# Shaping a minibinder against a putative nickel-responsive regulator

An arginine at the junction of a loop and a helix is the landmark of this site on a putative nickel-responsive regulator from Halomonadaceae. Nearby lie an exposed strand and several nonpolar helical side chains. The binder is a 63-residue protein with a small sheet and one helix.

Target sequence: MQRVTITLDDELLEAIDERVRSHNYQGRSEAMRDLLRTGLLDSRQQQPGTSRHCMATLSWVFDHGTRDLAQRLSHLFHVHHALIHTTLEVPLDHDHSLSVAVLKGESQRVHALTERVISERGVRHGRAFMVPIDPDIEEHLHGDQIEPHTHWRVRDS

Starting binder: MVILTFEFSDGSRIDVDDDGRLTEYDPDDPEPKQSELPFEDATEEEIIAVGRQIEEELRRLLQ

In silico complex, binder last:
Amino acid sequence: MQRVTITLDDELLEAIDERVRSHNYQGRSEAMRDLLRTGLLDSRQQQPGTSRHCMATLSWVFDHGTRDLAQRLSHLFHVHHALIHTTLEVPLDHDHSLSVAVLKGESQRVHALTERVISERGVRHGRAFMVPIDPDIEEHLHGDQIEPHTHWRVRDS
Amino acid sequence: MVILTFEFSDGSRIDVDDDGRLTEYDPDDPEPKQSELPFEDATEEEIIAVGRQIEEELRRLLQ
Repeated sequence: MQRVTITLDDELLEAIDERVRSHNYQGRSEAMRDLLRTGLLDSRQQQPGTSRHCMATLSWVFDHGTRDLAQRLSHLFHVHHALIHTTLEVPLDHDHSLSVAVLKGESQRVHALTERVISERGVRHGRAFMVPIDPDIEEHLHGDQIEPHTHWRVRDS
Repeated sequence: MVILTFEFSDGSRIDVDDDGRLTEYDPDDPEPKQSELPFEDATEEEIIAVGRQIEEELRRLLQ
């Protein structure tokens, strides 16, 4: 059984100590615990194997002065148009907007799209919130015919 | 059992065990400081994977 050791240099030590001061932690173990907690939460939200489908919100700050960013995002959303449920943009100031996309689809594809947008250069404050959903097929009578319909259910955990 | 250790350049370290307990050892302070992850079901693989990503996260914060 193999134990993993990660060595943190002087710069990273200072980053931890600044976090201890700014958050009033009792020590470095609490700062590291919260970094691990946040990373575990993010990792679990990005685990597509827990559900085949999800609905997600993706938000970010968009700088209108970054013209190649708008074109790159437009192309990305065009390629993945089947995942895009709704988009909106809310002005923040003369140069910035809060952009939001509501996504729905296969969890791996939705997750990959959110990661791609968040990692784009020029995207700031990117964050995704994912809700696992499961299909629930019901049959409905339309005139004399039975037609199946898919209803989506929020997964309980 | 300790599954992940962060070693700092000043000689201190933080050990993370398989129960999610973190223990800080400081060579200038004989009393170790402890905390716990609030994840009862985190696996060793999950903890280690996130631990490796923390170096990158900390470098990003320095920018």

Nothing here is measured: the structures are predictions, and each outcome rests on a score computed for the modelled interface.

At the start, the binder's first strand pairs with target residues Val4 to Leu8, and its polar side chains gather around the landmark, Arg28. Substitutions always refer to the binder. Each variant is compared with the parent, the best design up to that point.

## 1. R59M

Arg59, on the binder's helix, forms a salt bridge with target Asp9 and rests against Leu12. What happens with methionine there?

The score is about level, and the parent stays. Met59 keeps the Leu12 contact without the salt bridge, suggesting that this charge pair contributes little.

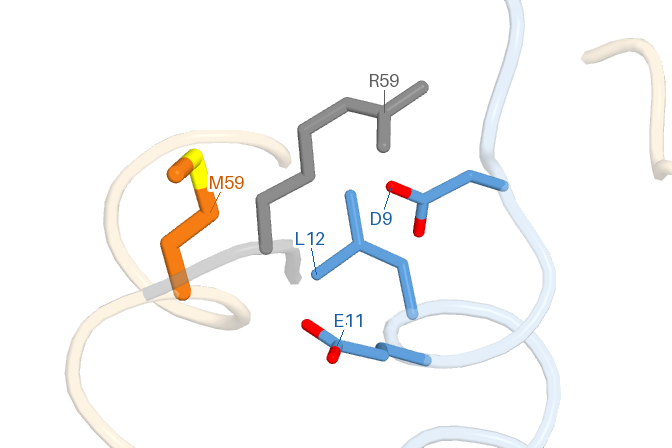
R59M beside target Asp9, Glu11 and Leu12, with the old side chain gray, the new one orange and target residues blue. Here and below, any dashes link polar atoms that lie close in one sampled model; the text goes by what most predictions agree on, which may be fewer bonds.

## 2. E24D, S35A and F39L

In the binder's sheet, Glu24 hydrogen-bonds to the target backbone at Arg28 and Ser29, and Ser35 at Ser29. Loop residue Phe39 lies against target Arg37, Leu40, Leu41 and Arg44. How does shrinking all three play out?

Predicted binding is essentially unchanged, so none is kept. Asp24 only grazes the target, Ala35 still meets target Ser29, Glu30 and Arg33, and Leu39 has no steady partner. These hydrogen bonds and the ring appear dispensable, though opposing effects could cancel.

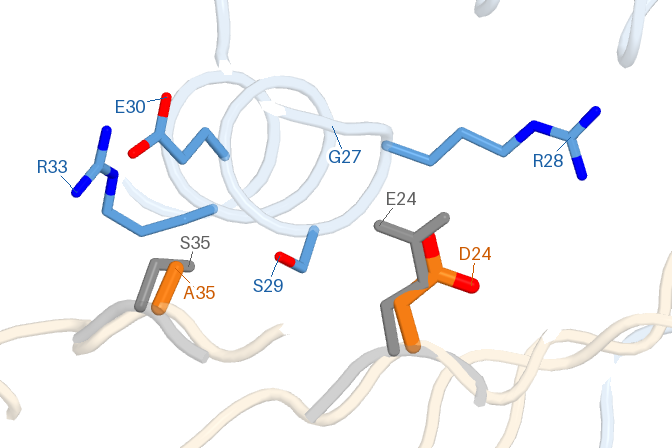
S35A and E24D with target Gly27, Arg28, Ser29, Glu30 and Arg33.

## 3. M1Q, L4T and D15N

Binder Met1 touches the target's own Met1, Leu4 on the first strand meets target Val4 and Ile6, and Asp15 on the second pairs with target Arg3. What follows from making all three polar and neutral?

The result is a predicted loss, and the parent stands. Gln1 and Asn15 make no lasting contact, while Thr4 scarcely reaches its neighbours. Thinner nonpolar packing and the missing salt bridge are both plausible causes.

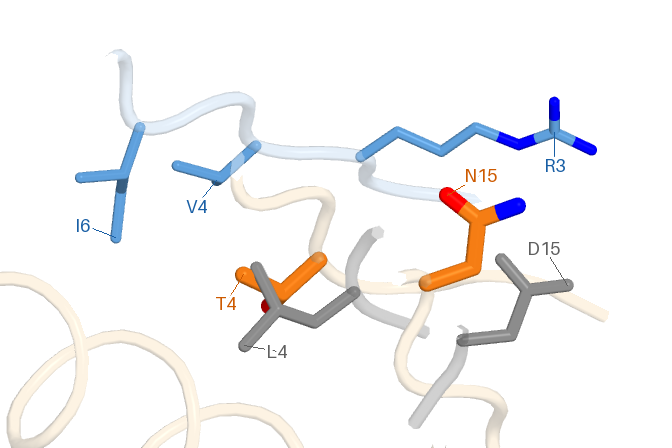
L4T and D15N with target Arg3, Val4 and Ile6.

## 4. I14V

Ile14, on the binder's second strand, sits against target Arg28 and Met32. Does one methyl group matter?

It does: the variant is superior by the score and becomes the parent. Val14 keeps both contacts and adds target Ser29. Binder Phe8 now reaches Met32 and binder Ser35 gains a hydrogen bond to Ser29, although Glu24 loses one. The smaller side chain may let the sheet settle more snugly.

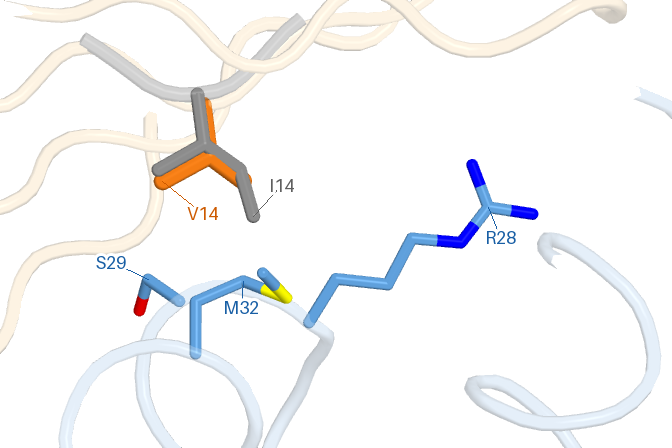
I14V with target Arg28, Ser29 and Met32.

## 5. L4S, S9G and G51F

Binder Leu4 contacts target Val4 and Ile6, loop residue Ser9 hydrogen-bonds to target Leu8 and Asp10, and helical Gly51 brushes target Ile6 and Leu36. What does this redistribution of bulk do?

Predicted binding is far weaker, and the variant is dropped. The model cannot place it reliably, so there are no new contacts to read. Lost packing at position 4, a looser loop or crowding by Phe51 could each be responsible.

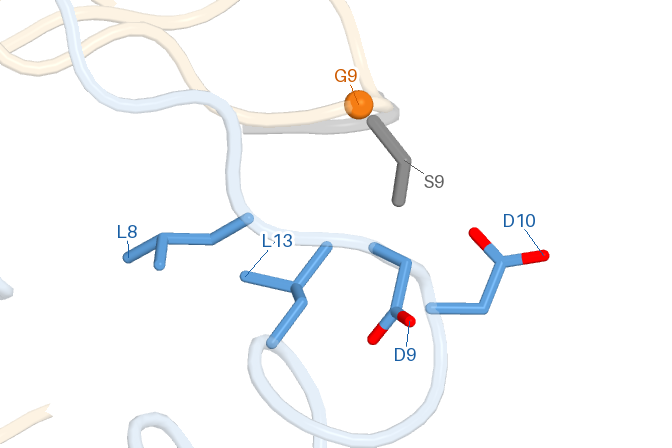
S9G, with the variant laid onto the earlier design's pose, near target Leu8, Asp9, Asp10 and Leu13.

## 6. F6L, K33L and F39M

Phe6, on the binder's first strand, touches target Ile6, Leu8 and Met32. The backbone of binder Lys33 bonds to target Ser29, and Phe39 meets target Arg37, Leu40 and Leu41. How do these three replacements fare?

They bring a large predicted loss and are discarded. Leu6 no longer reaches Leu8, Leu33 only skims the target, and Met39 retains just Leu40. Losing the central ring at position 6 is a reasonable suspect, but the substitutions are not separated here.

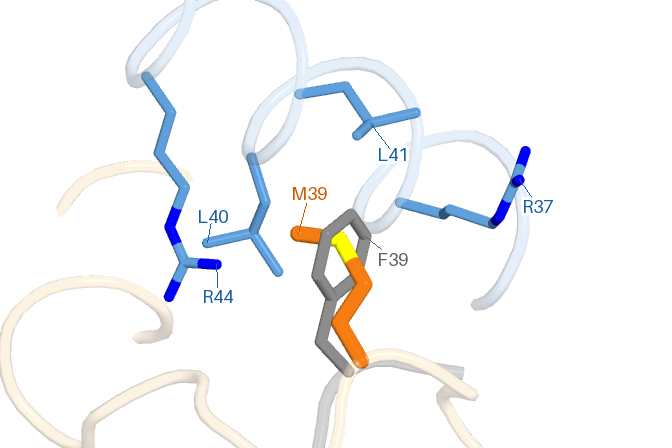
F39M with target Arg37, Leu40, Leu41 and Arg44.

## 7. S9T

Binder Ser9 ends the strand pairing, bonding to the backbone of target Leu8 and to both backbone and side chain of Asp10. What does threonine do here?

The score hardly moves, and serine stays. Thr9 loses the bonds to the target backbone but still touches Asp9 and bonds to Asp10. Keeping a hydroxyl there may be enough.

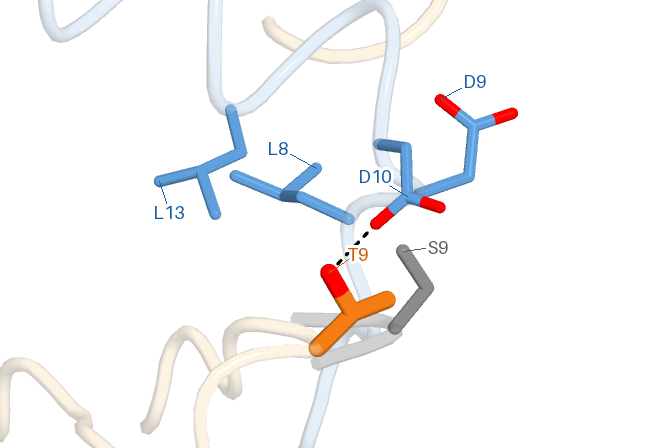
S9T with target Leu8, Asp9, Asp10 and Leu13.

## 8. F39L

Binder Phe39 leans on target Arg37, Leu40 and Leu41. What is the effect of leucine on its own?

There is no clear predicted gain or loss, so the parent remains. Leu39 makes no steady contact and neighbouring loop contacts fade, while binder Phe6 picks up target Leu36. The loop's grip seems to matter little.

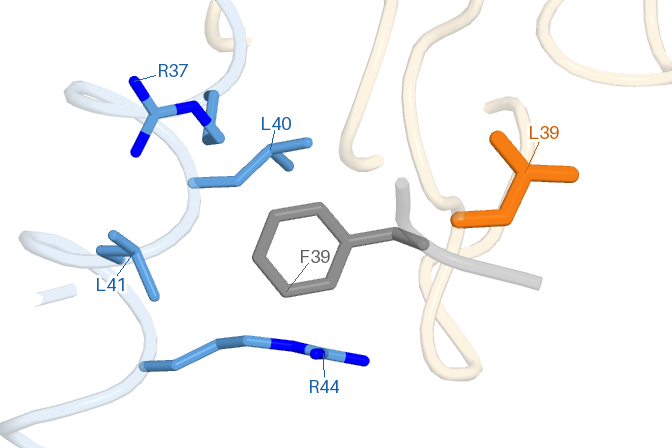
F39L with target Arg37, Leu40, Leu41 and Arg44.

## 9. E7K

Binder Glu7 touches target Thr5, and its backbone pairs with Ile6 and Leu8. Does reversing its charge register?

The two designs score much alike, and Glu7 is retained. Lys7 makes the same contacts, as expected where the main chain does the bonding.

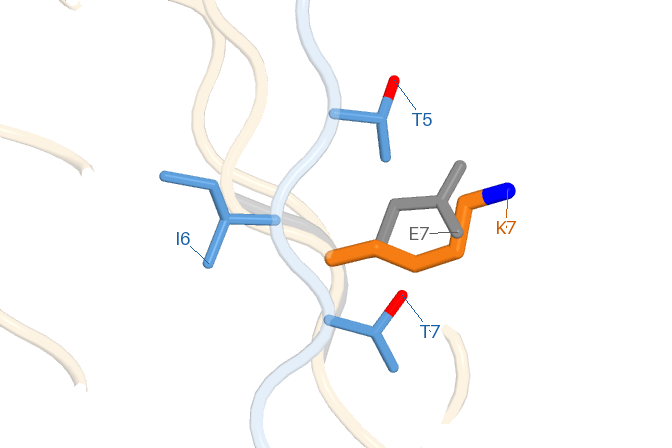
E7K with target Thr5, Ile6 and Thr7.

## 10. V50L

Val50, on the binder's helix, nestles against target Leu36, Gly39 and Leu40. What comes of a longer side chain?

This variant is inferior by the score and is set aside. Leu50 loses Leu36, and binder Leu37 and Phe39 each shed a contact. Against the flat surface at Gly39, the extra length may prop the helices apart.

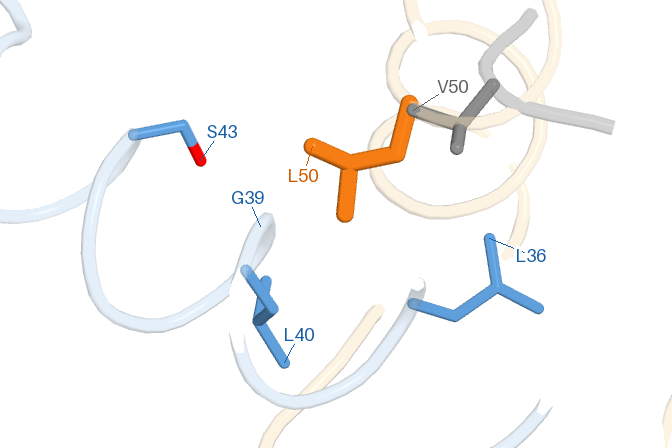
V50L with target Leu36, Gly39, Leu40 and Ser43.

## 11. L22M

Leu22, on the binder's third strand, contacts target Met32 and Arg33. How does unbranched methionine compare?

Predicted binding weakens, so leucine stays. Met22 additionally reaches target Leu36, but binder Val14 loses Arg28 and Met32, and Ser35 loses its bond to the Ser29 backbone. The added reach seems to come at the neighbours' expense.

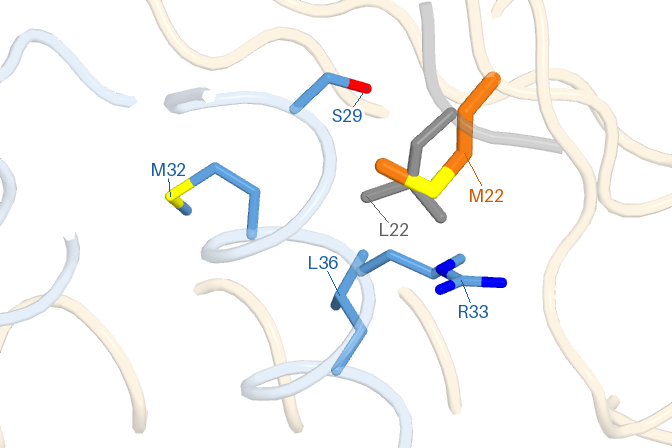
L22M with target Ser29, Met32, Arg33 and Leu36.

## 12. E36Y, F39L and E44R

Binder Glu36, on the fourth strand, grazes target Arg33, and helical Glu44 grazes target Met1. Phe39 still lies on target Arg37, Leu40 and Leu41. What do these three substitutions do together?

They yield a predicted gain, and all pass into the new parent. Tyr36 remains marginal, Leu39 disengages, and binder Arg44 settles against target Met1. Binder Phe6 and Val16 both gain target Leu36. Since F39L alone was neutral, the other two probably contribute, though neither is isolated.

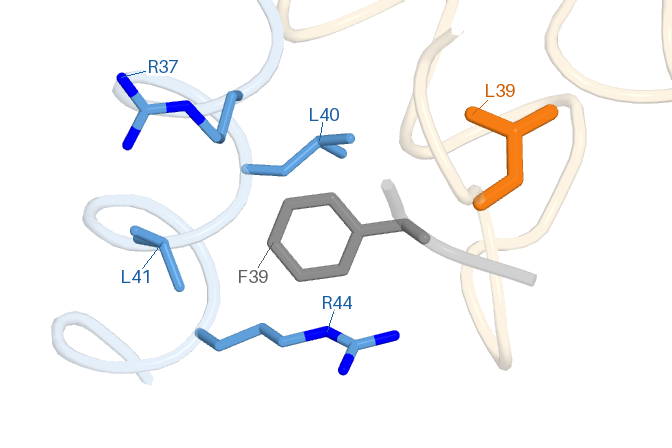
F39L with target Arg37, Leu40, Leu41 and Arg44.

## 13. S12W

Ser12, on the binder's second strand, hydrogen-bonds to target Arg28. What if tryptophan takes its place?

The variant is far inferior by the score and goes no further. Trp12 lies against Arg28 without the hydrogen bond, and binder Val14 loses Arg28 and Ser29. The ring probably crowds a spot suited to a small polar group.

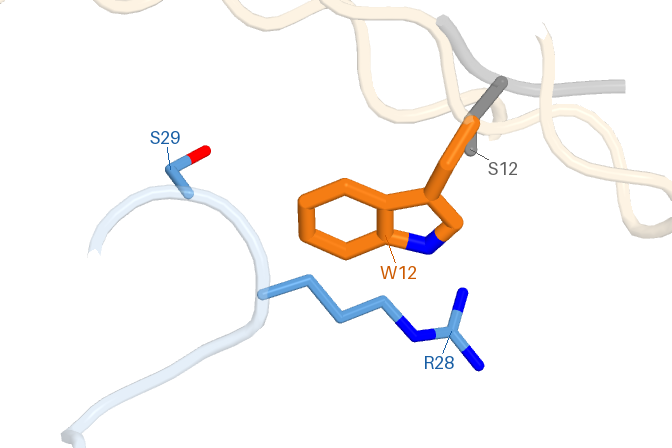
S12W, with the old binder laid onto the new pose, beside target Arg28 and Ser29.

## 14. S9T

Binder Ser9 still bonds to target Leu8 and Asp10. How does threonine behave in the current parent?

Again predicted binding holds steady, and the substitution is not adopted. Thr9 keeps the bond to the Asp10 side chain, supporting the idea that either small hydroxyl residue serves.

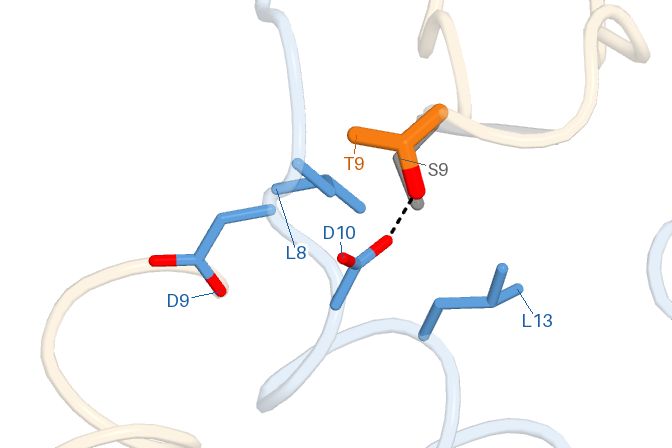
S9T with target Leu8, Asp9, Asp10 and Leu13.

## 15. D41E

Asp41, in a binder loop, only just reaches target Arg44. What does a longer acid change?

By the score, very little, and the parent is kept. Glu41 is equally tenuous against Arg44, so length alone does not appear to secure this charge pair.

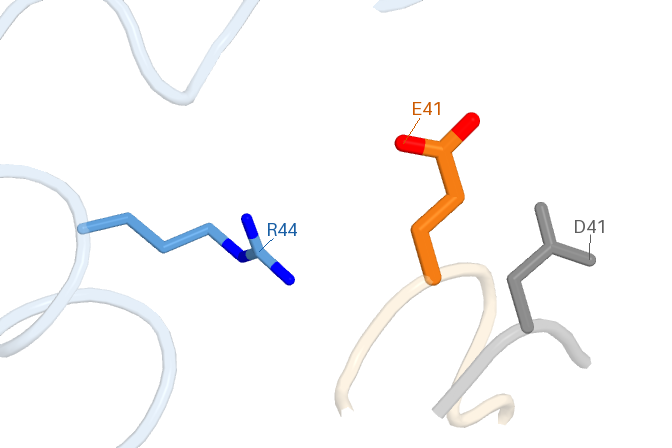
D41E beside target Arg44.

## 16. R44F

The binder's Arg44 rests on target Met1. What happens when a ring replaces the charge?

The score is comparable, and arginine stays. Phe44 touches Met1 as well, which suggests that positive charge is not essential at this position.

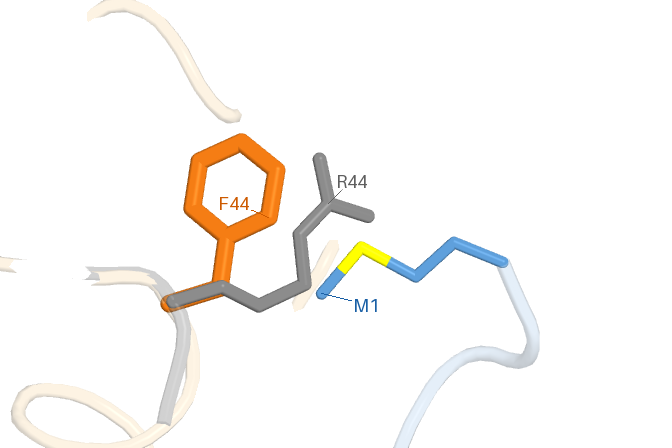
R44F, with the old binder laid onto the new pose, beside target Met1.

## 17. L22I

Binder Leu22 lies on target Met32 and Arg33. Does moving its branch point make a difference?

The variant roughly ties with the parent, which remains. Ile22 keeps Arg33 and trades Met32 for Ser29. Given the methionine result, a compact branched shape may matter more than the exact contacts.

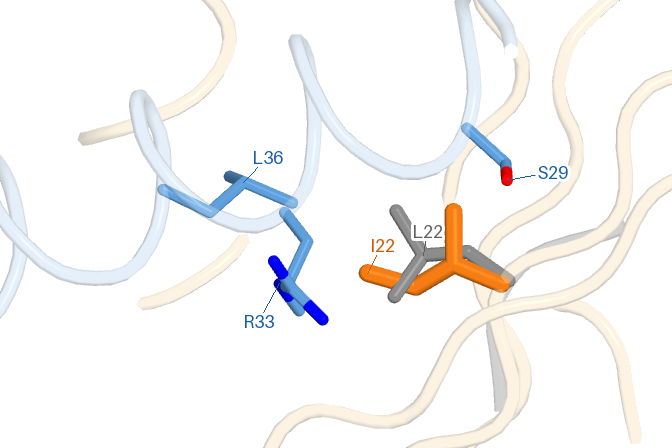
L22I, with the old binder laid onto the new pose, near target Ser29, Arg33 and Leu36.

## 18. F6R

Binder Phe6 now sits among target Ile6, Leu8, Met32 and Leu36. How does arginine fare in its place?

A large predicted loss rules it out, and no trustworthy binding arrangement emerges. Burying a charge among these nonpolar side chains, while removing the ring that fills the space, is the likely cause.

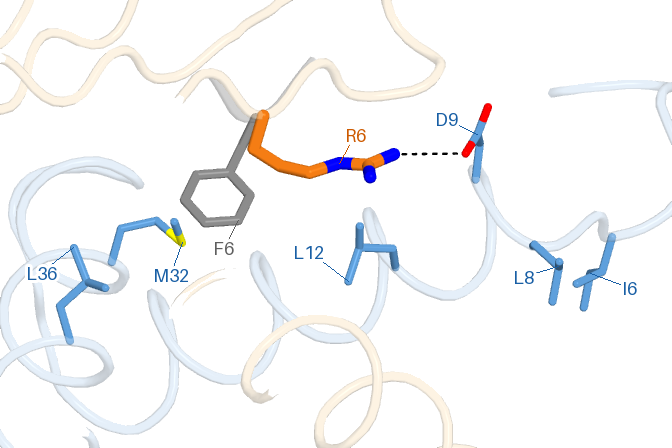
F6R with target Ile6, Leu8, Asp9, Leu12, Met32 and Leu36.

## 19. E55V

Glu55, on the binder's helix, touches target Ile6 and Leu8. What does valine do there?

Predicted binding is stronger, and the substitution is carried forward. Val55 has the same two partners, so the contacts alone do not explain the gain. A nonpolar side chain probably avoids the cost of stripping water from a carboxylate.

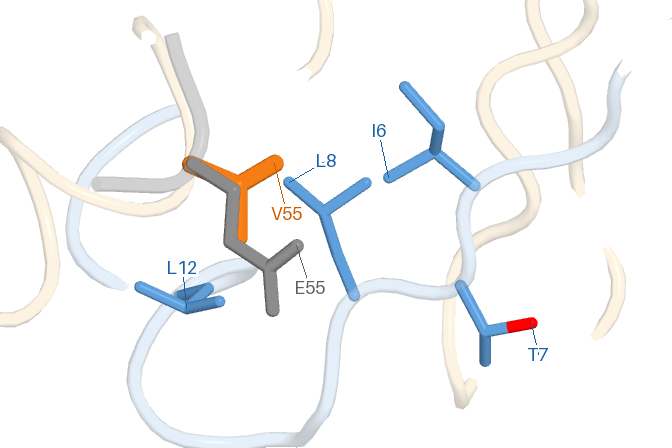
E55V with target Ile6, Thr7, Leu8 and Leu12.

## What this target wants

The best design carries I14V, E36Y, F39L, E44R and E55V. It is far superior to the start by the score, and its interface is predicted with confidence.

Final binder: MVILTFEFSDGSRVDVDDDGRLTEYDPDDPEPKQSYLPLEDATREEIIAVGRQIVEELRRLLQ

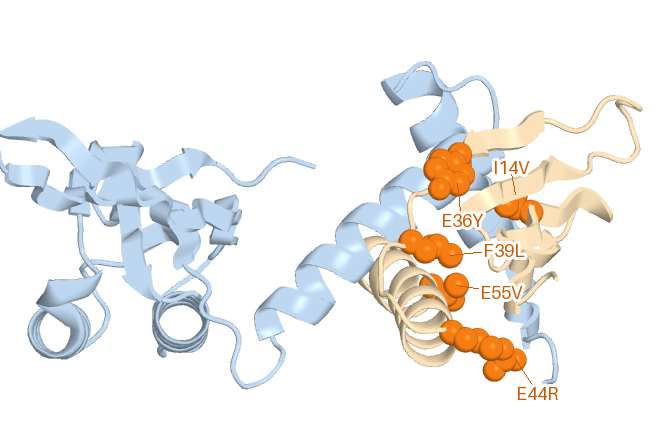
The final complex, with the target pale blue, the binder pale orange and the side chains that differ from the start as orange spheres.

The predictions favor a binder strand paired with target Val4 to Leu8, backed by nonpolar side chains against target Ile6, Leu8, Met32 and Leu36. Binder Phe6 sits at the centre, with Leu4 and Phe8 alongside, although the evidence for Leu4 comes only from combined substitutions. Around them, compact branched residues do best: valine at binder positions 14, 50 and 55, and leucine or isoleucine at 22.

At the polar rim, the predictions favor small hydroxyl residues, with binder Ser12 facing target Arg28 and serine or threonine at 9 facing target Asp10. Binder positions 7, 39, 41, 44 and 59 each tolerate the alternative tried alone. The choices to avoid are charge against the nonpolar patch, a bulky ring at 12, and longer side chains at 22 or 50.